# A nanobody on a winged helix-turn-helix domain

The nanobody covered a surface of mixed chemistry on a winged helix-turn-helix domain-containing protein from Bacillota: a strand near the N-terminus, an adjoining helix, and hydrophobic and charged residues toward the C-terminus. All structures and binding outcomes here were computed, and none came from an assay.

Target sequence: MLNESRAELIKDGKSIGLSAKELKILSLFAHNQNQIISKEKLWDKVWGEDYVGFDNTIMVHIRKVREKLEDNPSKPEYILTIKGLGYKLAVKED

Starting nanobody: QVQLVETGGGLVQPGGSLRLSCTASGFTGNLFLATWYRQAPGKQRELVAVIIGPRGKTNYTDSVRGRFTISRDNTKNMVYLQMNSLKPEDTAVYYCNVVGADSWGQGTQVTVSS

Predicted complex (target, then binder):
Amino acid sequence: MLNESRAELIKDGKSIGLSAKELKILSLFAHNQNQIISKEKLWDKVWGEDYVGFDNTIMVHIRKVREKLEDNPSKPEYILTIKGLGYKLAVKED
Amino acid sequence: QVQLVETGGGLVQPGGSLRLSCTASGFTGNLFLATWYRQAPGKQRELVAVIIGPRGKTNYTDSVRGRFTISRDNTKNMVYLQMNSLKPEDTAVYYCNVVGADSWGQGTQVTVSS
């Protein structure tokens, strides 16, 4: 059973929930760590066949994810834009 | 398909300690965002601790700050919760969560009583 609040964050001393689309985005990145995910793949996996627009929707949702997860959304450390190619969840191997 | 299994719960006296473990079976890669929750009888599931990002930044709810420590071992697909200075108010079923998992585990019961 999926729970939209399952991936809650604690930021500035309080809990912040993730929307269903934000959670799908993070789950996709979690399964494709350190790999570039094209805008087309991100759209297909998160929004699917029911929505054909490929406009600013991806950018808006990436911004929302960054606002919740990054210490500085304007200089992201986790959800990176790879110009001309797509987006990447950047994690280090120990 | 990622399954979550919580272990390490038990009965302990006030002031005692327990270490909970969460196995994320079927997961590959960094446990980028992991969370512990707890649910007492008749109450809603509440957030306890979170670990996020490649460097493992942690945060805690005020009621456990300074007593509980979340950690992870990405090579073993494990998330841990070290619980010290336990109080009767900490009695609950504890659940882990990892982004990428599709469902909750069964949880592990922690009971703090004299």

Residues are numbered sequentially along each chain, not by an antibody scheme. All mutations were in the nanobody, and each step was compared with the reference, the best design up to that point.

## The charged rim and the CDR1 face

Step 1 made Arg55Lys in CDR2, where arginine formed a salt bridge with target Glu77. The mutation was predicted to make little difference to binding, and the reference stood. Lysine only grazed Glu77, while binder Lys57 gained packing on target Asp71, perhaps in compensation.

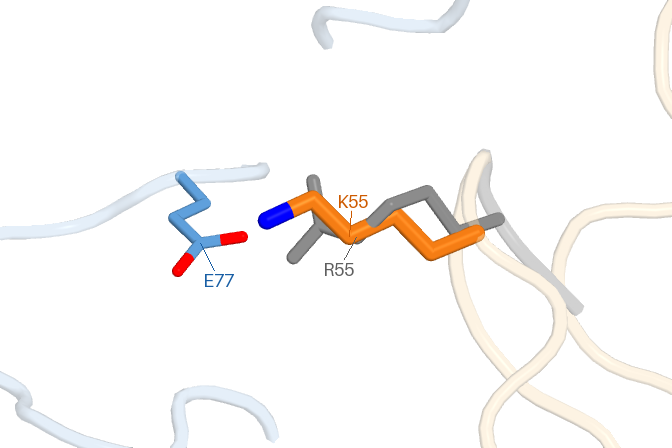
Arg55Lys beside target Glu77, with the old side chain gray, the new one orange and target residues blue. Each close-up shows one of several predicted models, with close polar atoms joined by dashes; the discussion ignores those that don't recur across predictions.

Step 2 made Ser103Asp in CDR3, where serine brushed target Arg6. It was judged neutral for predicted binding and was not kept. The variant could not be placed reliably, so no new charge pair could be inferred.

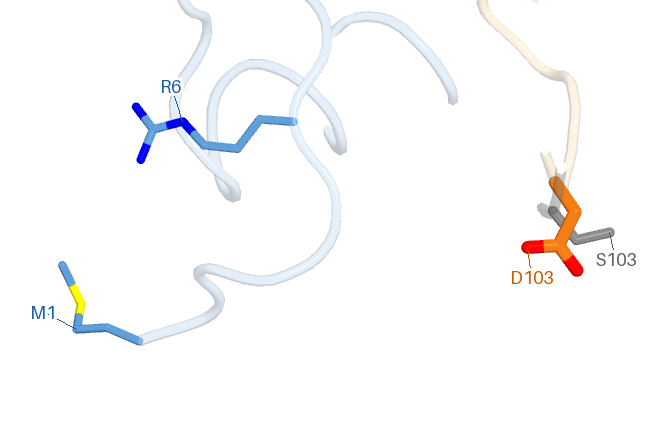
Ser103Asp near target Met1 and Arg6.

Step 3 made Thr35Leu + Val99Ser. Thr35 in CDR1 had grazed target Arg6 and Glu8, and Val99 in CDR3 had rested on target Leu26. In a word, the prediction was worse. The pose was uncertain, though serine may have been a poor partner for the hydrophobic leucine.

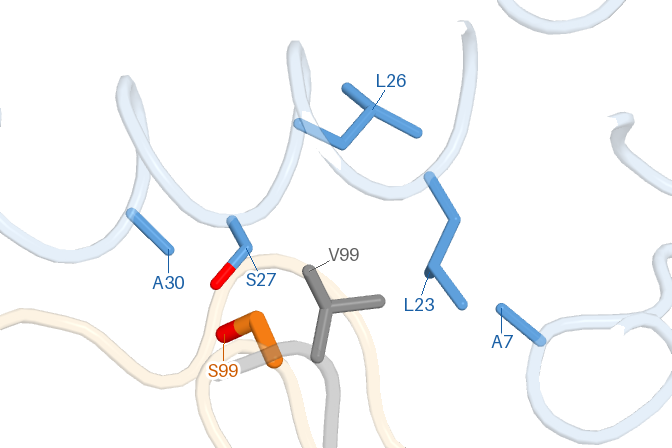
Val99Ser, laid onto the earlier pose, near target Leu23, Leu26 and Ser27.

Step 4 made Gly29Tyr + Leu33Phe in CDR1, where glycine skimmed target Gln33 and leucine packed against target Leu9. Predicted engagement waned. No dependable pose emerged, but either added ring could have crowded the loop.

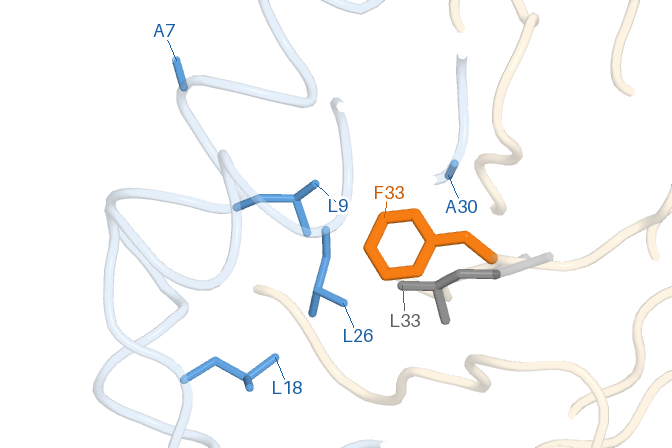
Leu33Phe near target Leu9, Leu18 and Leu26.

Step 5 made Phe32Trp + Ser103Val. Phe32 in CDR1 had lain against target Leu26 and Leu89, and Ser103 had brushed Arg6. The pair was expected to impair binding. Tryptophan may have been too large for this hydrophobic patch, although the uncertain pose and second mutation left the cause open.

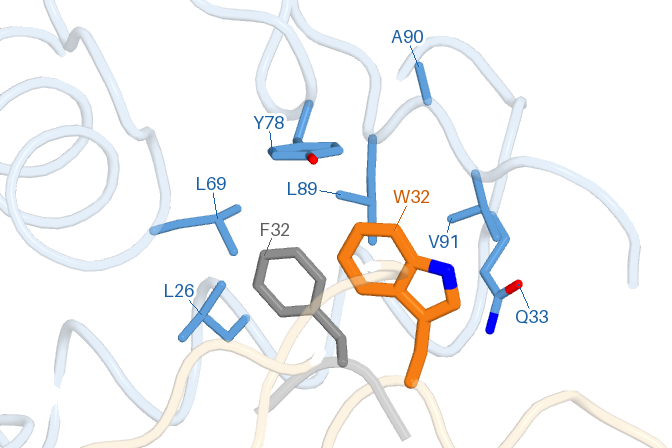
Phe32Trp among target Leu26, Leu69, Tyr78 and Leu89.

## The strand at target Ile10 and the flanking loops

Step 6 made Val50Asp + Asn97Thr. Val50 in CDR2 had packed on target Ile10, and Asn97 in CDR3 had hydrogen-bonded to the side chain and backbone of target Arg6. The pair was a predicted winner and became the reference. Asp50 kept the packing and added a hydrogen bond to the Ile10 backbone, while binder Phe32 reached target Leu69. Thr97 made no steady contact, and binder Tyr37 lost its bond to Arg6. The new backbone bond may have outweighed these losses, but this step could not separate the mutations.

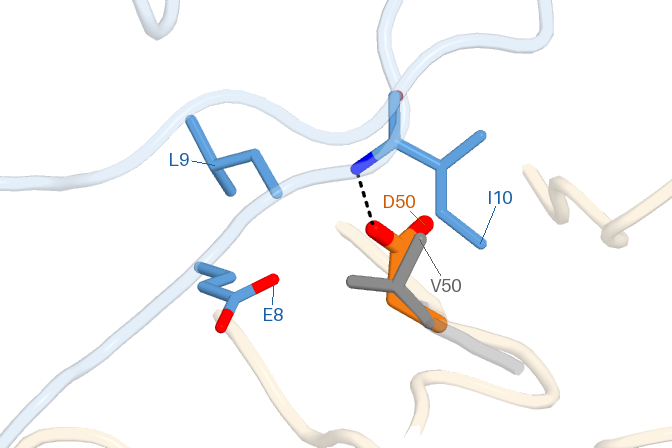
Val50Asp beside target Glu8, Leu9 and Ile10.

Step 7 made Asp50Asn + Gly53Leu in CDR2. Asp50 had bonded to and packed on target Ile10, and Gly53 had skimmed target Tyr78. The computed verdict was worse. Asparagine kept the bond but lost the packing, and leucine only grazed Tyr78 and Val91. A neutral amide may have bonded more weakly, or the loop may have needed glycine's flexibility.

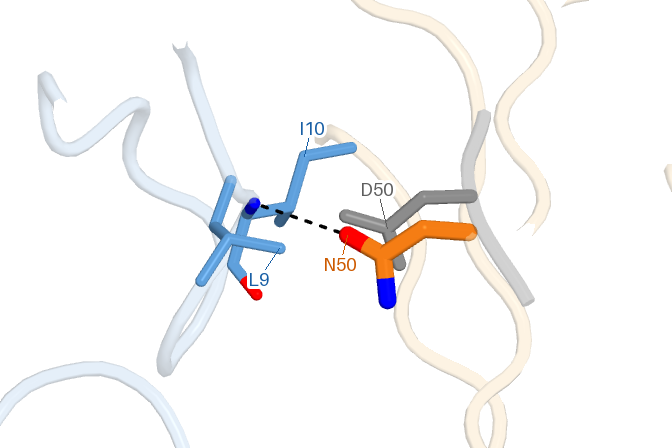
Asp50Asn beside target Leu9 and Ile10.

Step 8 made Phe27Tyr + Asn59Ile. Phe27 in CDR1 had lightly touched target Ala30 and Gln33, and Asn59 in CDR2 had packed on target Ile10. Modelled engagement weakened. Tyrosine added no contact and isoleucine held none steadily. Binder Phe32 shifted from target Leu69 and Tyr78 to Ala30, and binder Gly100 lost its backbone bond to target His31, suggesting a wider disturbance.

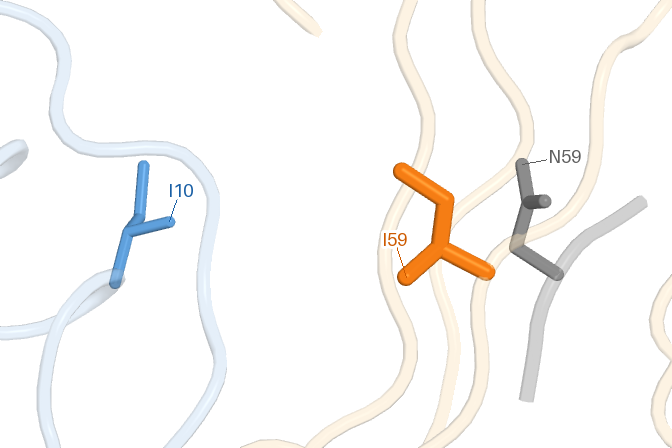
Asn59Ile beside target Ile10.

Step 9 made Asn30Ile in CDR1, where asparagine packed on target Val91 and bonded through its backbone to target Gln33. The mutation was predicted to improve binding and joined the reference. Both contacts survived, although binder Phe32 left target Leu69. A backbone bond needs no polar side chain, and isoleucine plausibly suited the nonpolar valine better.

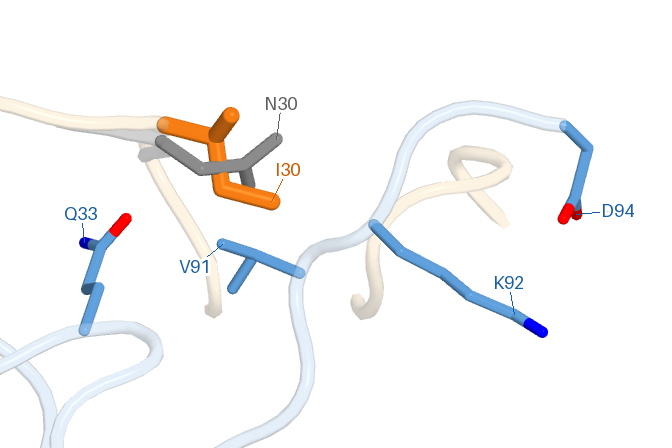
Asn30Ile near target Gln33 and Val91.

Step 10 made Asp50Val, replacing the aspartate that bonded to and packed on target Ile10. This reversion was a loser for predicted binding. Valine kept only the packing, and a new bond from binder Asn59 to the Ile10 backbone apparently did not compensate. Made alone, the mutation showed that Asp50 itself contributed.

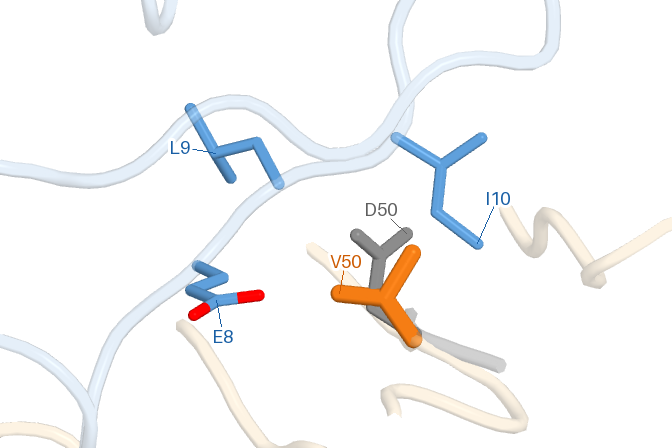
Asp50Val beside target Glu8, Leu9 and Ile10.

Step 11 made Asp50Ile at the same contact with target Ile10. The prediction was much worse, with no trustworthy pose. Like valine, isoleucine cannot hydrogen-bond through its side chain, and its extra bulk may have added to the cost.

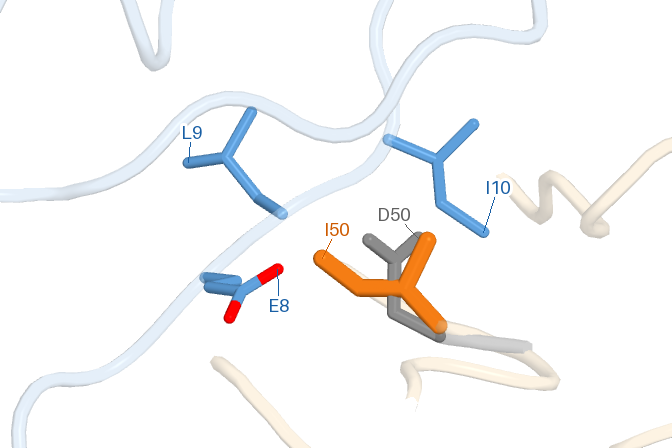
Asp50Ile, laid onto the earlier pose, beside target Leu9 and Ile10.

Step 12 made Leu33Arg in CDR1, where leucine now only brushed target Leu9. Predicted engagement fell sharply. The variant could not be positioned with confidence, but a long, charged side chain may have fitted badly beside the nonpolar Leu9.

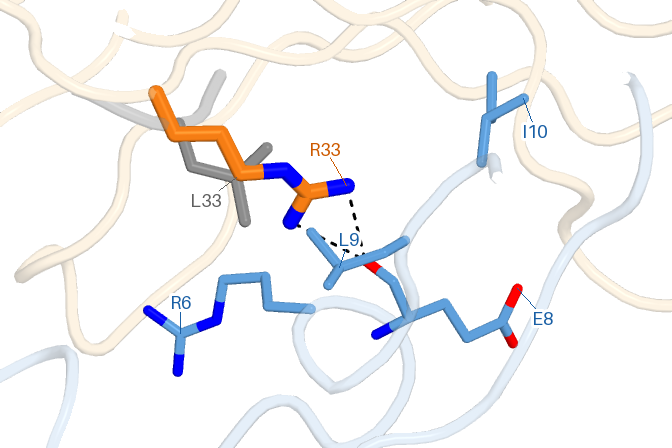
Leu33Arg near target Arg6, Glu8, Leu9 and Ile10.

## CDR2 and the target's C-terminal region

Step 13 made Pro54Tyr + Arg55Lys in CDR2. Proline had packed on target Tyr78 and Val91, and arginine had paired with target Glu77. The mutations were predicted to strengthen binding, and both entered the reference. Tyrosine extended the packing to Ala90, Lys92 and Glu93, while lysine lay against Glu77 and kept the salt bridge. Because Arg55Lys had been neutral in the starting design, the broad aromatic ring was the likelier source of the gain.

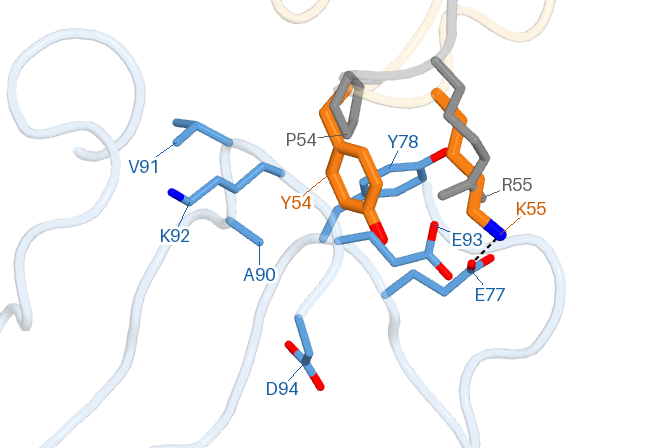
Pro54Tyr + Arg55Lys against target Glu77, Tyr78 and Ala90 through Glu93.

Step 14 made Ile52Lys in CDR2, where isoleucine packed on target Leu69. It counted as neutral for predicted binding and was not carried forward. Lysine still packed on Leu69, presumably through its hydrocarbon stem.

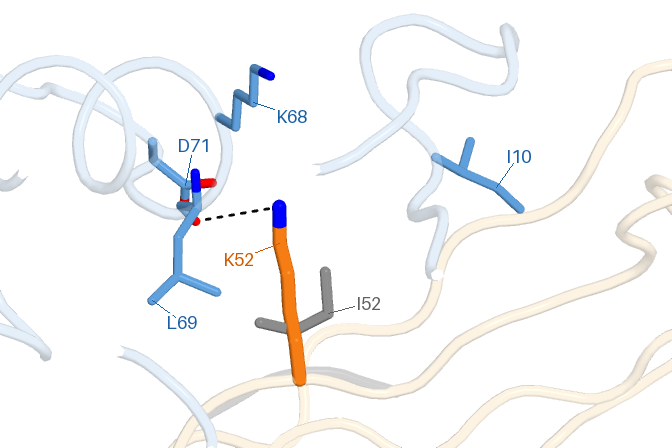
Ile52Lys near target Lys68, Leu69 and Asp71.

Step 15 made Tyr54Gln + Gly100Glu. Tyr54 had covered target Tyr78 and Ala90 through Glu93, and Gly100 in CDR3 had made a backbone bond to target His31. The computed result was far worse. Glutamine reached only Val91 and Lys92, and binder Lys55 lost its salt bridge. Glu100 kept the backbone bond and added packing on target Ala30 and His31. The shrunken CDR2 contact was a plausible cause, though replacing glycine might also have strained CDR3.

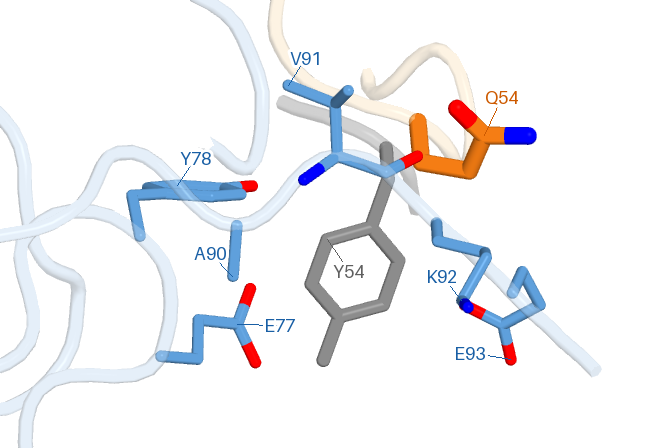
Tyr54Gln near target Tyr78, Val91 and Lys92.

## The target's N-terminal helix and strand

Step 16 made Asp102Ser in CDR3, where the aspartate's backbone bonded to target Arg6. Modelled engagement persisted about unchanged, and the reference stayed. Serine packed on target Met1 instead, suggesting a tolerant position at the edge of the interface.

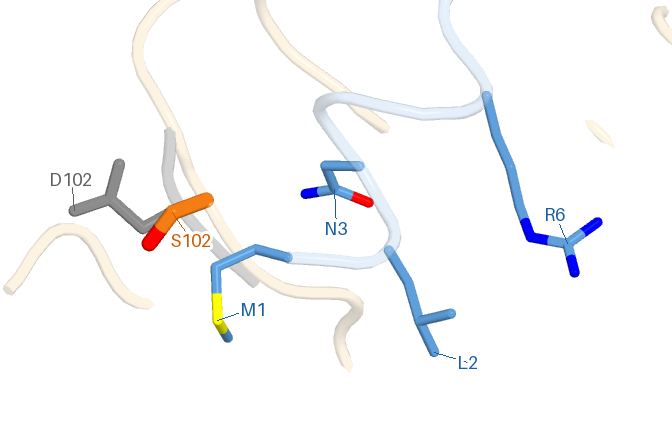
Asp102Ser near target Met1, Asn3 and Arg6.

Step 17 made Ile30Asn + Asp50Val. Ile30 had packed on target Val91 and bonded to target Gln33, while Asp50 had held target Ile10. Together the reversions were predicted to impair binding severely. Asn30 kept its backbone bond but left Val91, and Val50 lost the bond to Ile10, which binder Asn59 again took up. Two separate losses seemed to accumulate.

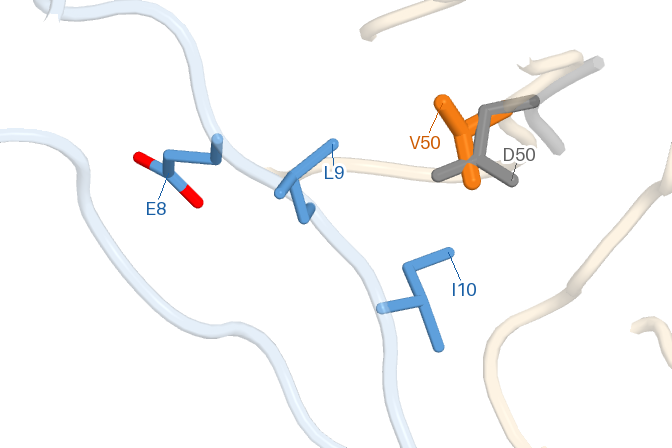
Asp50Val beside target Glu8, Leu9 and Ile10.

Step 18 made Asp50Tyr + Gly100Lys, replacing residues that hydrogen-bonded to target Ile10 and His31, respectively. The pair was a heavy loser in the prediction. Tyr50 still bonded to the Ile10 backbone and packed on Leu9 and Ile10, but binder Leu47 lost its packing on target Glu8, Leu9 and Ser15. Lys100 traded the His31 bond for one to the target's Ala30 backbone. Either large side chain could have unsettled the fit, so a bond to Ile10 was evidently not sufficient.

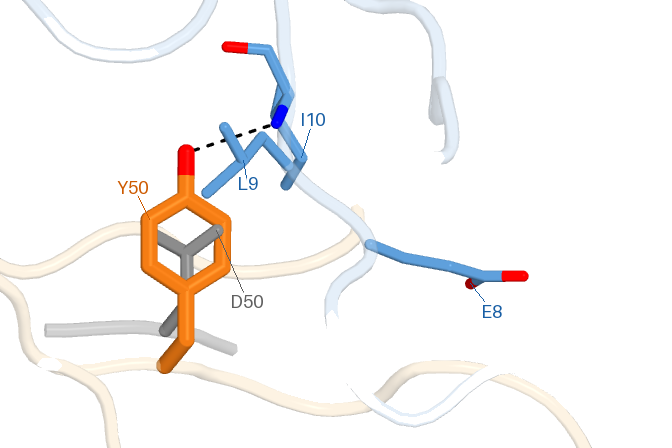
Asp50Tyr beside target Glu8, Leu9 and Ile10.

Step 19 made Asp50Val + Lys55Asn, where Asp50 bonded to target Ile10 and Lys55 paired with target Glu77. The predicted outcome, in a word, was worse. Valine packed on Leu9 and Ile10 without bonding, and binder Ile30 left target Val91. Asn55 hydrogen-bonded to Glu77 and Tyr78, while binder Lys57 took over the salt bridge. Losing Asp50 had been costly alone, so the effect of Asn55 remained unclear.

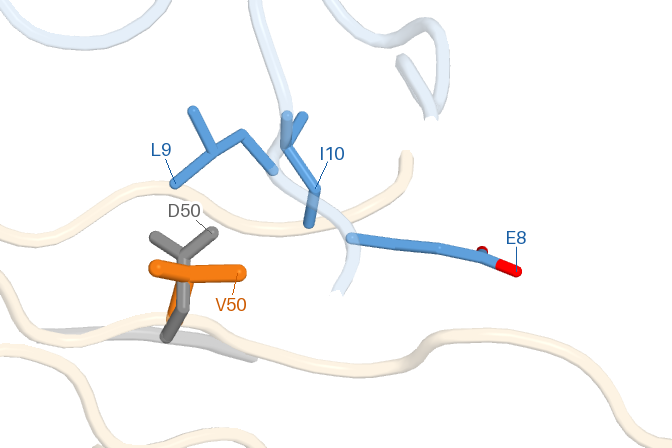
Asp50Val beside target Glu8, Leu9 and Ile10.

## What the target asks of a binder

The best design came from step 13 and carried Asn30Ile + Val50Asp + Pro54Tyr + Arg55Lys + Asn97Thr. It was predicted to bind far better than the start, with moderate confidence in the modelled interface.

Final nanobody: QVQLVETGGGLVQPGGSLRLSCTASGFTGILFLATWYRQAPGKQRELVADIIGYKGKTNYTDSVRGRFTISRDNTKNMVYLQMNSLKPEDTAVYYCTVVGADSWGQGTQVTVSS

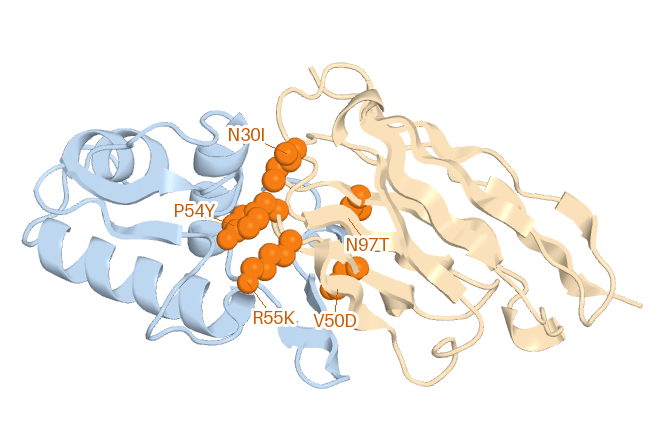
The final complex, with the target pale blue, the binder pale orange and the side chains that differ from the start as orange spheres.

The predictions favored a compact hydrogen-bond acceptor, aspartate, at binder position 50, facing the backbone of target Ile10. Around target Val91 they favored hydrophobic coverage, with isoleucine at binder position 30 and, less directly established, tyrosine at 54. Binder Phe32, Leu33 and Val99 supplied further nonpolar packing, and Lys55 and Lys57 met target Glu77 and Asp71. Binder positions 52 and 102 tolerated the substitutions tried.

The predictions argued against valine or isoleucine at binder position 50 and arginine at 33. Larger rings at 32, 33 or 50 and charged replacements for Gly100 also fared poorly, though only alongside other mutations. Overall, the favored binder paired a small polar group with the target's strand backbone and placed hydrophobic side chains on its nonpolar patches.